# Designing a minibinder for a Hahella hydrolase

The surface this binder covered was a stretch of exposed β-strand, flanked by helices and loops, on a predicted alpha/beta superfamily hydrolase from Hahella. The 73-residue minibinder laid its first strand alongside the target's, with a helix resting nearby. All structures and binding outcomes here were computed, and none had experimental support.

Target sequence: MWRVIFSHGRDSGPWGGKIQYLSDIAGRLGFSITSVDYRGMPDPDERAEHLLKHLPDDERLILVGSSMGAYVSLKVSKEHPVEGLFLLAPAIGLPGYADPWLEPSAPHTEVVHGWRDHLIEPQNVLKWGSQHRCTLHFVDDNHRLLISLPQIGGWFEDFLTARLRDVENRLQATCYSAAKAYY

Starting binder: MTKAEKQKKISRLKRIMAARSATLEIRFDNDKGEIEVRLENSKDSPPFVPQVREILGELFPDFTTKISVSNER

Co-folded model of the target and the binder:
């Protein structure tokens, strides 16, 4: 019913330390897990098309992306409904991307970014976040976010738990509204 | 505020947060024109809260800002 899909960064792979850590959290909460292997696809828009073609049917989706993988997740959210976006050091404001300021399209978007990220300047993420509904977590870390990973895990667990509750509340409200219409 | 002034304030915010290994959580709600800001401090009492409040208020003047401090406990 629920699936978390991980998209790794440009120079990494599907089972790096961050993805392993976060996938263990999602698995313990009962989510099915997919981590896509984009190695050999240097173009971020090609990666996004690849994900779109391989999305599962009839599952509620959470997209988790790191760096270039966050761009992939944002782009896919524009074309396919997702329940949430959890983005790590997202590739925002980079001139080499086709859509460097791509907006999120999900009920909830959370971002974790390091103050010492010199690849993706924190001001890009701050500017982007001020234009969209989202939660930003700025931590004392670099682009890799490895020092902060346990704290990120806590936020990710809370994020997933809240998505489950939001959907449950939405389903209950729909039933209530339908019942009320008969009166 | 000029671009140079914004960058100076962002740089000061980065220095304050990094010096204390502190976390800044910002929740933007553009539909309501609101932001919620939560400061988490891992090392010290948060004596820097007034400074962060001032900087964020100046960076985001069009939003109604709600600031709180979270414990790590």
């Amino acid at each position: 019913m629920w699936r978390v899909i991980f998209s790794h960064g440009r120079d990494s792979g599907p089972w790096g330390g961050k993805i392993q850590y976060l996938s263990d959290i999602a698995g313990r909460l009962g989510f099915s897990i997919t981590s896509v292997d984009y190695r050999g696809m240097p173009d971020p828009d090609e990666r996004a098309e690849h994900l779109l073609k391989h999305l599962p049917d009839d599952e509620r989706l959470i997209l988790v992306g790191s760096s270039m993988g966050a761009y992939v997740s944002l782009k896919v959210s524009k074309e396919h409904p997702v329940e949430g976006l959890f983005l790590l050091a997202p590739a925002i404001g980079l001139p080499g991307y086709a859509d460097p300021w791509l907006e999120p399209s999900a009920p909830h978007t959370e971002v974790v970014h390091g103050w010492r990220d010199h690849l993706i300047e924190p001001q890009n993420v701050l500017k982007w976040g001020s234009q969209h509904r989202c939660t930003l977590h700025f931590v004392d870390d670099n682009h890799r976010l490895l020092i902060s990973l346990p704290q990120i895990g806590g936020w990710f667990e809370d994020f997933l738990t809240a998505r489950l509750r939001d959907v449950e509340n939405r389903l209950q409200a729909t039933c209530y509204s339908a019942a009320k219409a008969y009166y | 505020m000029t671009k140079a002034e914004k960058q100076k304030k962002i740089s000061r915010l980065k220095r304050i947060m990094a010096a204390r290994s502190a976390t800044l959580e910002i929740r933007f709600d553009n539909d309501k024109g609101e932001i919620e800001v939560r400061l988490e401090n891992s090392k010290d009492s948060p004596p820097f809260v007034p400074q962060v409040r001032e900087i964020l208020g100046e960076l985001f003047p069009d939003f109604t800002t709600k600031i709180s401090v979270s414990n790590e406990r």

Each mutant was built on the running best and compared with it. Edited positions always belong to the binder.

## The pairing strand and its loops

S21K replaced a loop serine that hydrogen-bonded to the target's D140. Modeling suggested that the binder roughly retained its affinity, and the starting design stayed in place. The lysine only grazed D140, and the binder's Q7 lost its hydrogen bond to the target's Q123. Neither bond seemed essential.

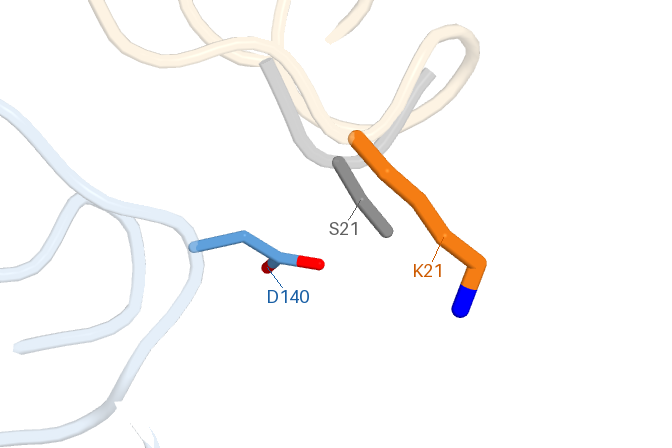
S21K beside the target's D140, with the old side chain gray, the new one orange and target residues blue. Each close-up shows one of several predicted models, with close polar atoms joined by dashes; the description keeps to bonds found in a majority of the models.

I26S/E40H changed an isoleucine that paired its backbone with the target's L136 and packed against F138, plus a glutamate that brushed the target's Q151 and W155. The mutant was predicted to underperform the running best badly, with no reliable binding arrangement. Serine offers little hydrophobic surface and suits strands less well than isoleucine, making it a plausible culprit, though E40H could have contributed.

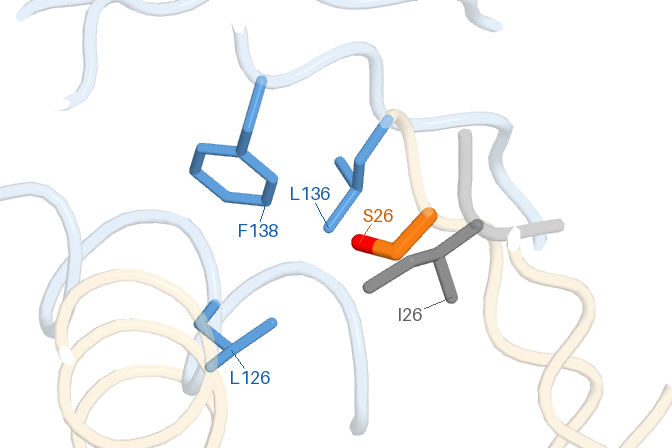
I26S overlaid on the earlier pose, with the target's L126, L136 and F138.

F28S replaced a phenylalanine that lay against the target's G129, S130 and L136 and made a backbone hydrogen bond with C134. The predicted effect was strongly unfavorable, and no dependable pose emerged. Glycine leaves room for a flat ring to settle against a helix, and serine probably left that space unfilled.

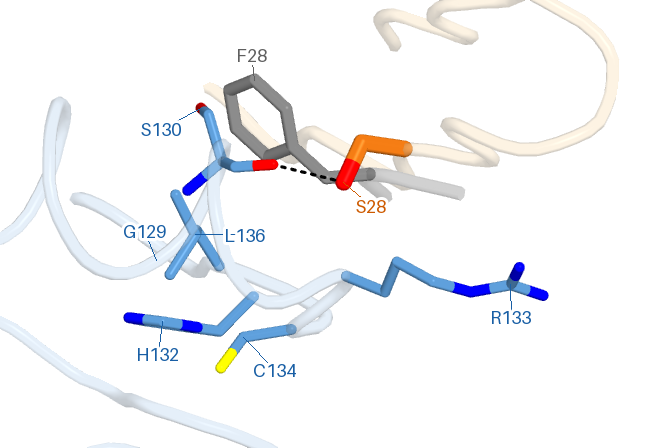
F28S with the target's G129, S130, C134 and L136.

T23V altered a threonine that hydrogen-bonded to the target's Q151 and leaned on W155. The change seemed to hurt predicted binding severely, leaving the binder's placement uncertain. Valine has nearly threonine's shape but no hydroxyl, which suggested that polarity mattered here.

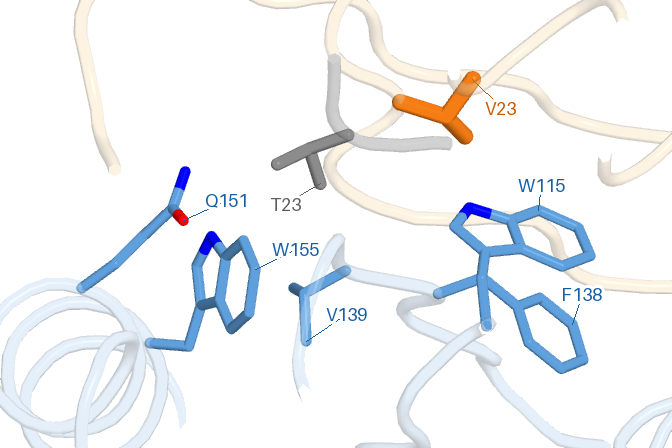
T23V overlaid on the earlier pose, near the target's V139, Q151 and W155.

T23I put a larger side chain at the same spot beside the target's Q151 and W155. This variant was expected to bind far more weakly than the running best, and it too lacked a trustworthy pose. Extra hydrophobic bulk apparently could not substitute for the hydroxyl.

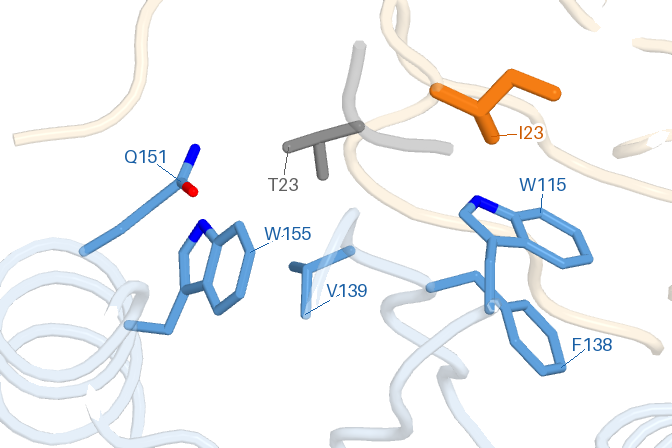
T23I overlaid on the earlier pose, near the target's V139, Q151 and W155.

A22E/E25R/I26T/N30D ran along the strand and both adjoining loops. A22 had skimmed the target's W115, F138 and D140, E25 had rested on T135 and H137, and I26 had engaged L136 and F138. N30 had packed on the target's Q131 and hydrogen-bonded to the backbone of S130 and Q131. With these edits, the modeled hold loosened drastically, and no convincing complex formed. Another polar residue at position 26 was a suspect, but no edit could be blamed individually.

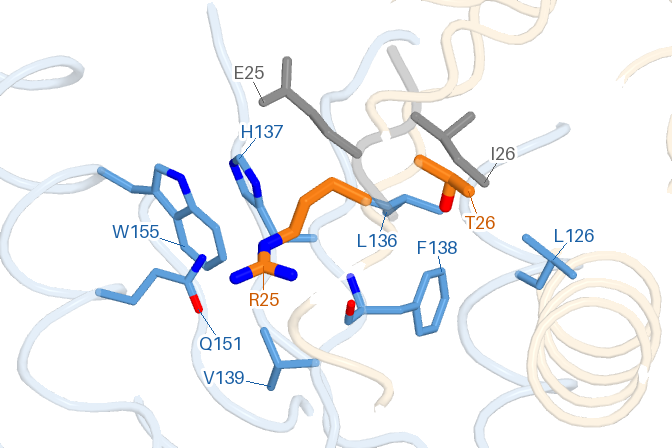
I26T and E25R overlaid on the earlier pose, with the target's L136, H137 and F138.

F28G/N30Q removed the ring lying on the target's G129, S130 and L136, and lengthened the residue bonded to the backbone of S130 and Q131. Modeling suggested a large loss of affinity, with no credible pose. Given F28S, losing the ring was probably enough, so little could be learned about glutamine.

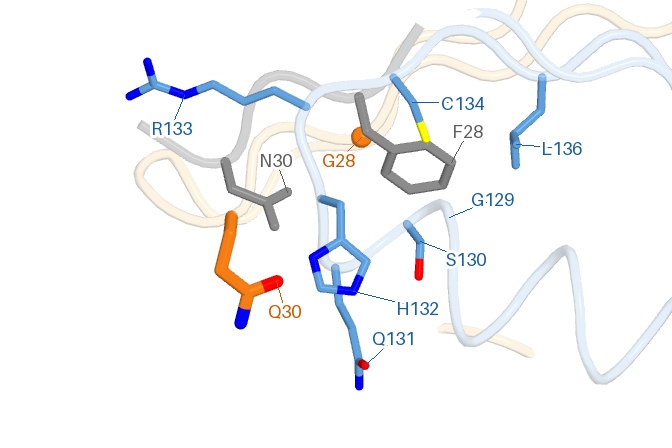
F28G and N30Q with the target's G129, S130, Q131 and L136.

E25R, now alone, reversed the charge of the residue resting on the target's T135 and H137. It outperformed the running best by a wide margin in the prediction and was carried forward. Arginine packed on the same residues, while the binder's I10 lost touch with the target's L126, F28 with L136, and N30 with the Q131 backbone. The contacts did not explain the gain, but it suggested that the earlier combination had suffered from its other edits.

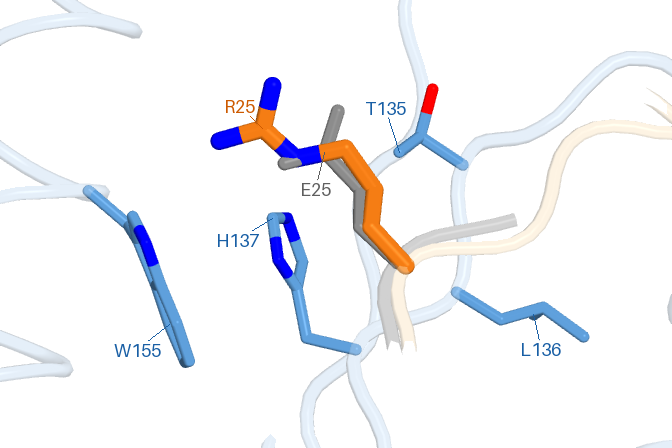
E25R with the target's T135, H137 and W155.

## The first helix and the strand's ends

L13K replaced a helix leucine that packed on the target's W115. Its computed effect on binding was very unfavorable. The lysine found no stable partner, the binder shifted, and its I10 and M17 came away from the target's Q123 and W115, respectively. A charged side chain was presumably a poor cover for the tryptophan ring.

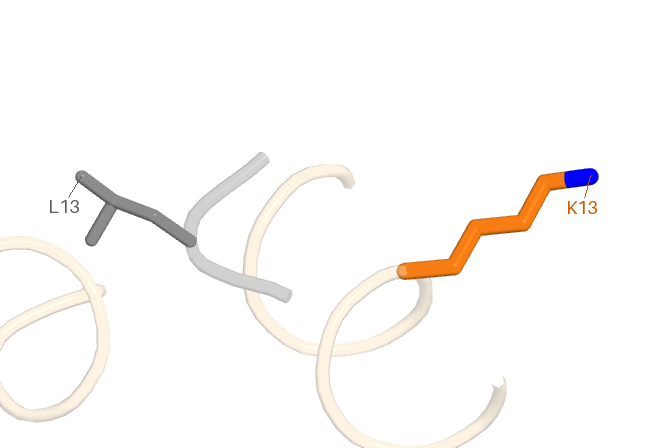
L13K, with the old binder overlaid on the new pose and no target residue close enough to draw.

K6S/T23I/R27L/E40A came next. K6 had no lasting target contact, T23 packed on the target's W155, and E40 grazed it. R27 hydrogen-bonded to the target's T135 while sitting near the like-charged R133. The set seemed to hurt predicted binding greatly. I23 packed on the target's Q151 and W155 and L27 on T135, while S6 and A40 made no steady contact. The result fitted the earlier dislike of isoleucine at position 23, without isolating it.

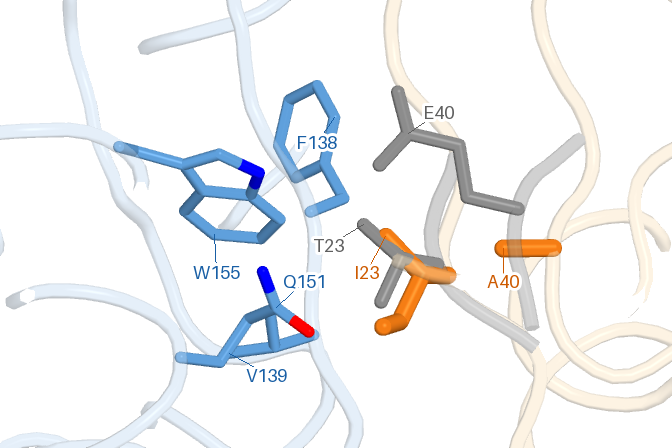
T23I and E40A near the target's V139, Q151 and W155.

N30H changed the loop residue that still hydrogen-bonded to the backbone of the target's S130. The variant was expected to bind more strongly and became the running best. Histidine kept that bond, as its ring NH can donate much like an amide. The contacts offered no clear reason for the improvement.

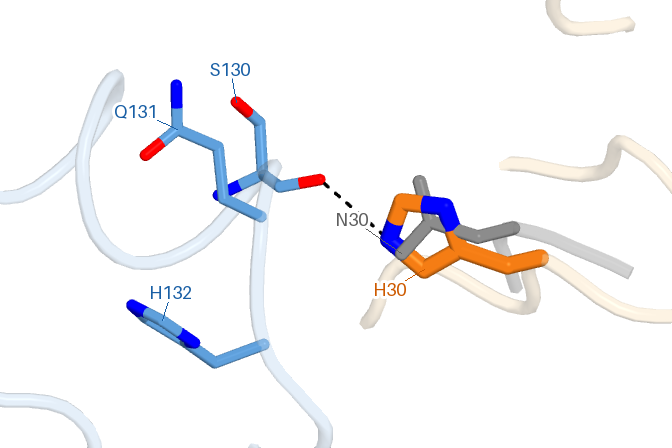
N30H with the target's S130, Q131 and H132.

K14F/M17V/R25L/D31S touched the helix, strand and loop. K14 had formed a salt bridge with the target's E121 and packed on W115 and P122. M17 had rested on the target's W115, R25 on T135 and H137, and D31 had just reached R133. With these edits, the predicted grip loosened sharply.

F14 spread across the target's W115, P122, Q123, L126 and F138, but the salt bridge vanished and the binder's L13 left W115. V17 and L25 kept their predecessors' partners, while S31 had none. Broader packing did not ensure a better design, and losing R25 was one of several possible causes.

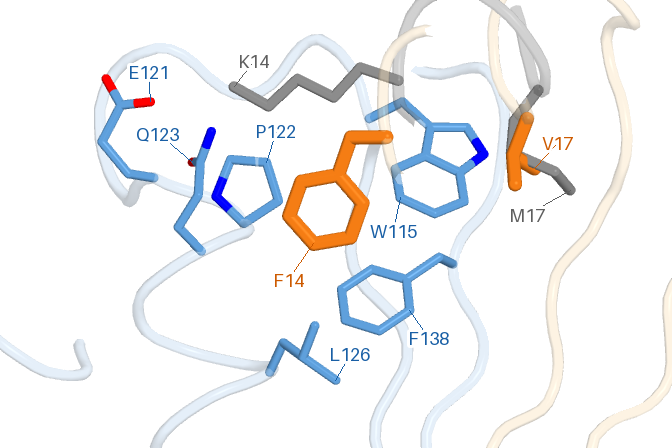
K14F and M17V with the target's W115, E121, P122 and F138.

I10L swapped a helix residue on the target's Q123 for its isomer. Modeling suggested essentially unchanged affinity, and the edit was not kept. Leucine reached the target's L126 as well as Q123, so either hydrophobic shape seemed acceptable.

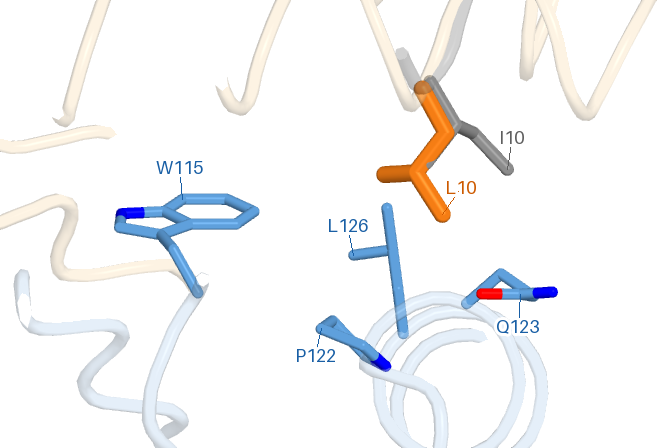
I10L with the target's W115, Q123 and L126.

## Around the target's W115 and L126

L24A/L59Y shrank a strand residue that packed on the target's W115 and F138 and paired with the F138 backbone, while enlarging one that brushed L126. The mutant was predicted to outperform the running best, and both edits were carried forward. A24 kept only the backbone bond, and Y59 grazed the target's Q123. Elsewhere, the binder's R27 gained packing on the target's T135, and K14 left W115. These contacts did not account for the gain, though the leucine side chain at position 24 appeared dispensable.

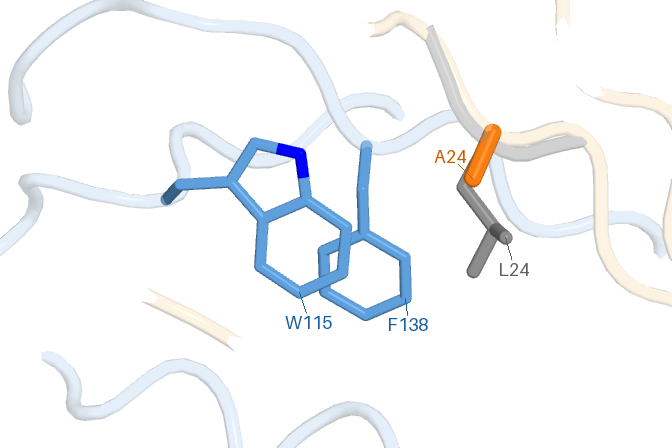
L24A with the target's W115 and F138.

K14H/A24L/P50D/S70R replaced the lysine that bridged to the target's E121 and packed on P122, and restored leucine where alanine only paired with the F138 backbone. P50 and S70 had no steady target contact. The predicted effect was favorable, and this became the running best.

H14 packed on the target's W115 and R116 and hydrogen-bonded to D140, L24 again covered W115 and F138, and D50 and R70 remained without partners. The binder's T23 reached the target's V139, E40 bonded to W155, and Y59 settled on L126. Meanwhile, its I10 left the target's Q123, S21 lost its bond to D140, and A22 lost a backbone bond to W115. Better coverage of W115 may have helped, but no edit was isolated.

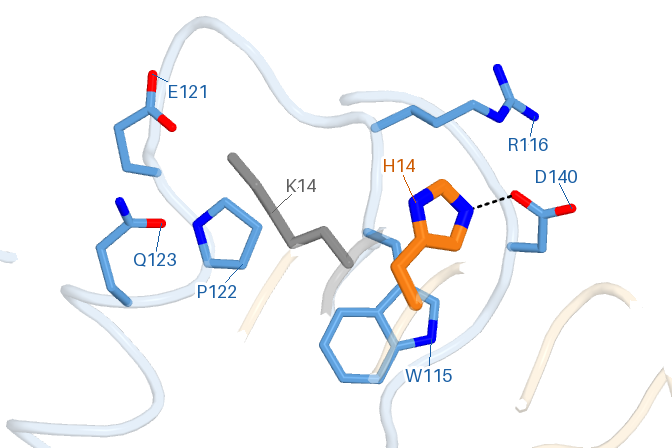
K14H with the target's W115, R116, E121 and D140.

## What this target wants

The best design overall carried K14H/E25R/N30H/P50D/L59Y/S70R. It had a confidently modeled interface and was predicted to bind far better than the start.

Final binder: MTKAEKQKKISRLHRIMAARSATLRIRFDHDKGEIEVRLENSKDSPPFVDQVREILGEYFPDFTTKISVRNER

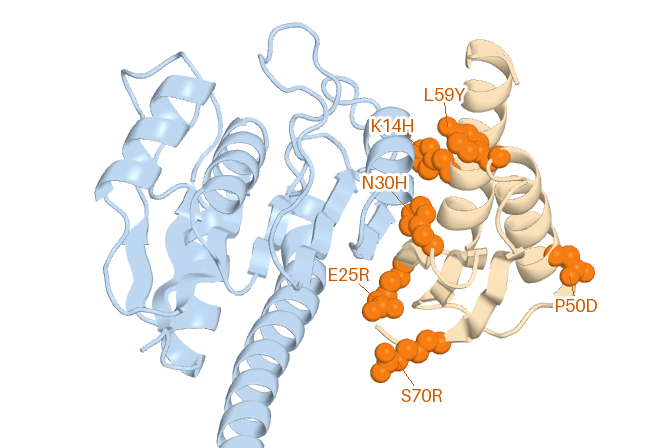
The final complex, with the target pale blue, the binder pale orange and side chains that differ from the start as orange spheres.

The predictions favored a binder strand paired with the target's L136 and F138 through positions 26 and 24. Along it, they favored threonine at 23 beside the target's W155, arginine at 25 over T135 and H137, and an aromatic ring at 28 against G129 and S130. Hydrophobic isoleucine at 26 also looked important, although it was only changed alongside other residues.

Around the strand, the models preferred leucine at binder position 13 on the target's W115 and histidine at 30 bonding to the S130 backbone. H14 and Y59 were supported only in combinations, and positions 10, 21 and 24 showed some tolerance. The predictions argued against a purely hydrophobic residue at 23, a small one at 28, lysine at 13 and, less certainly, a small polar residue at 26.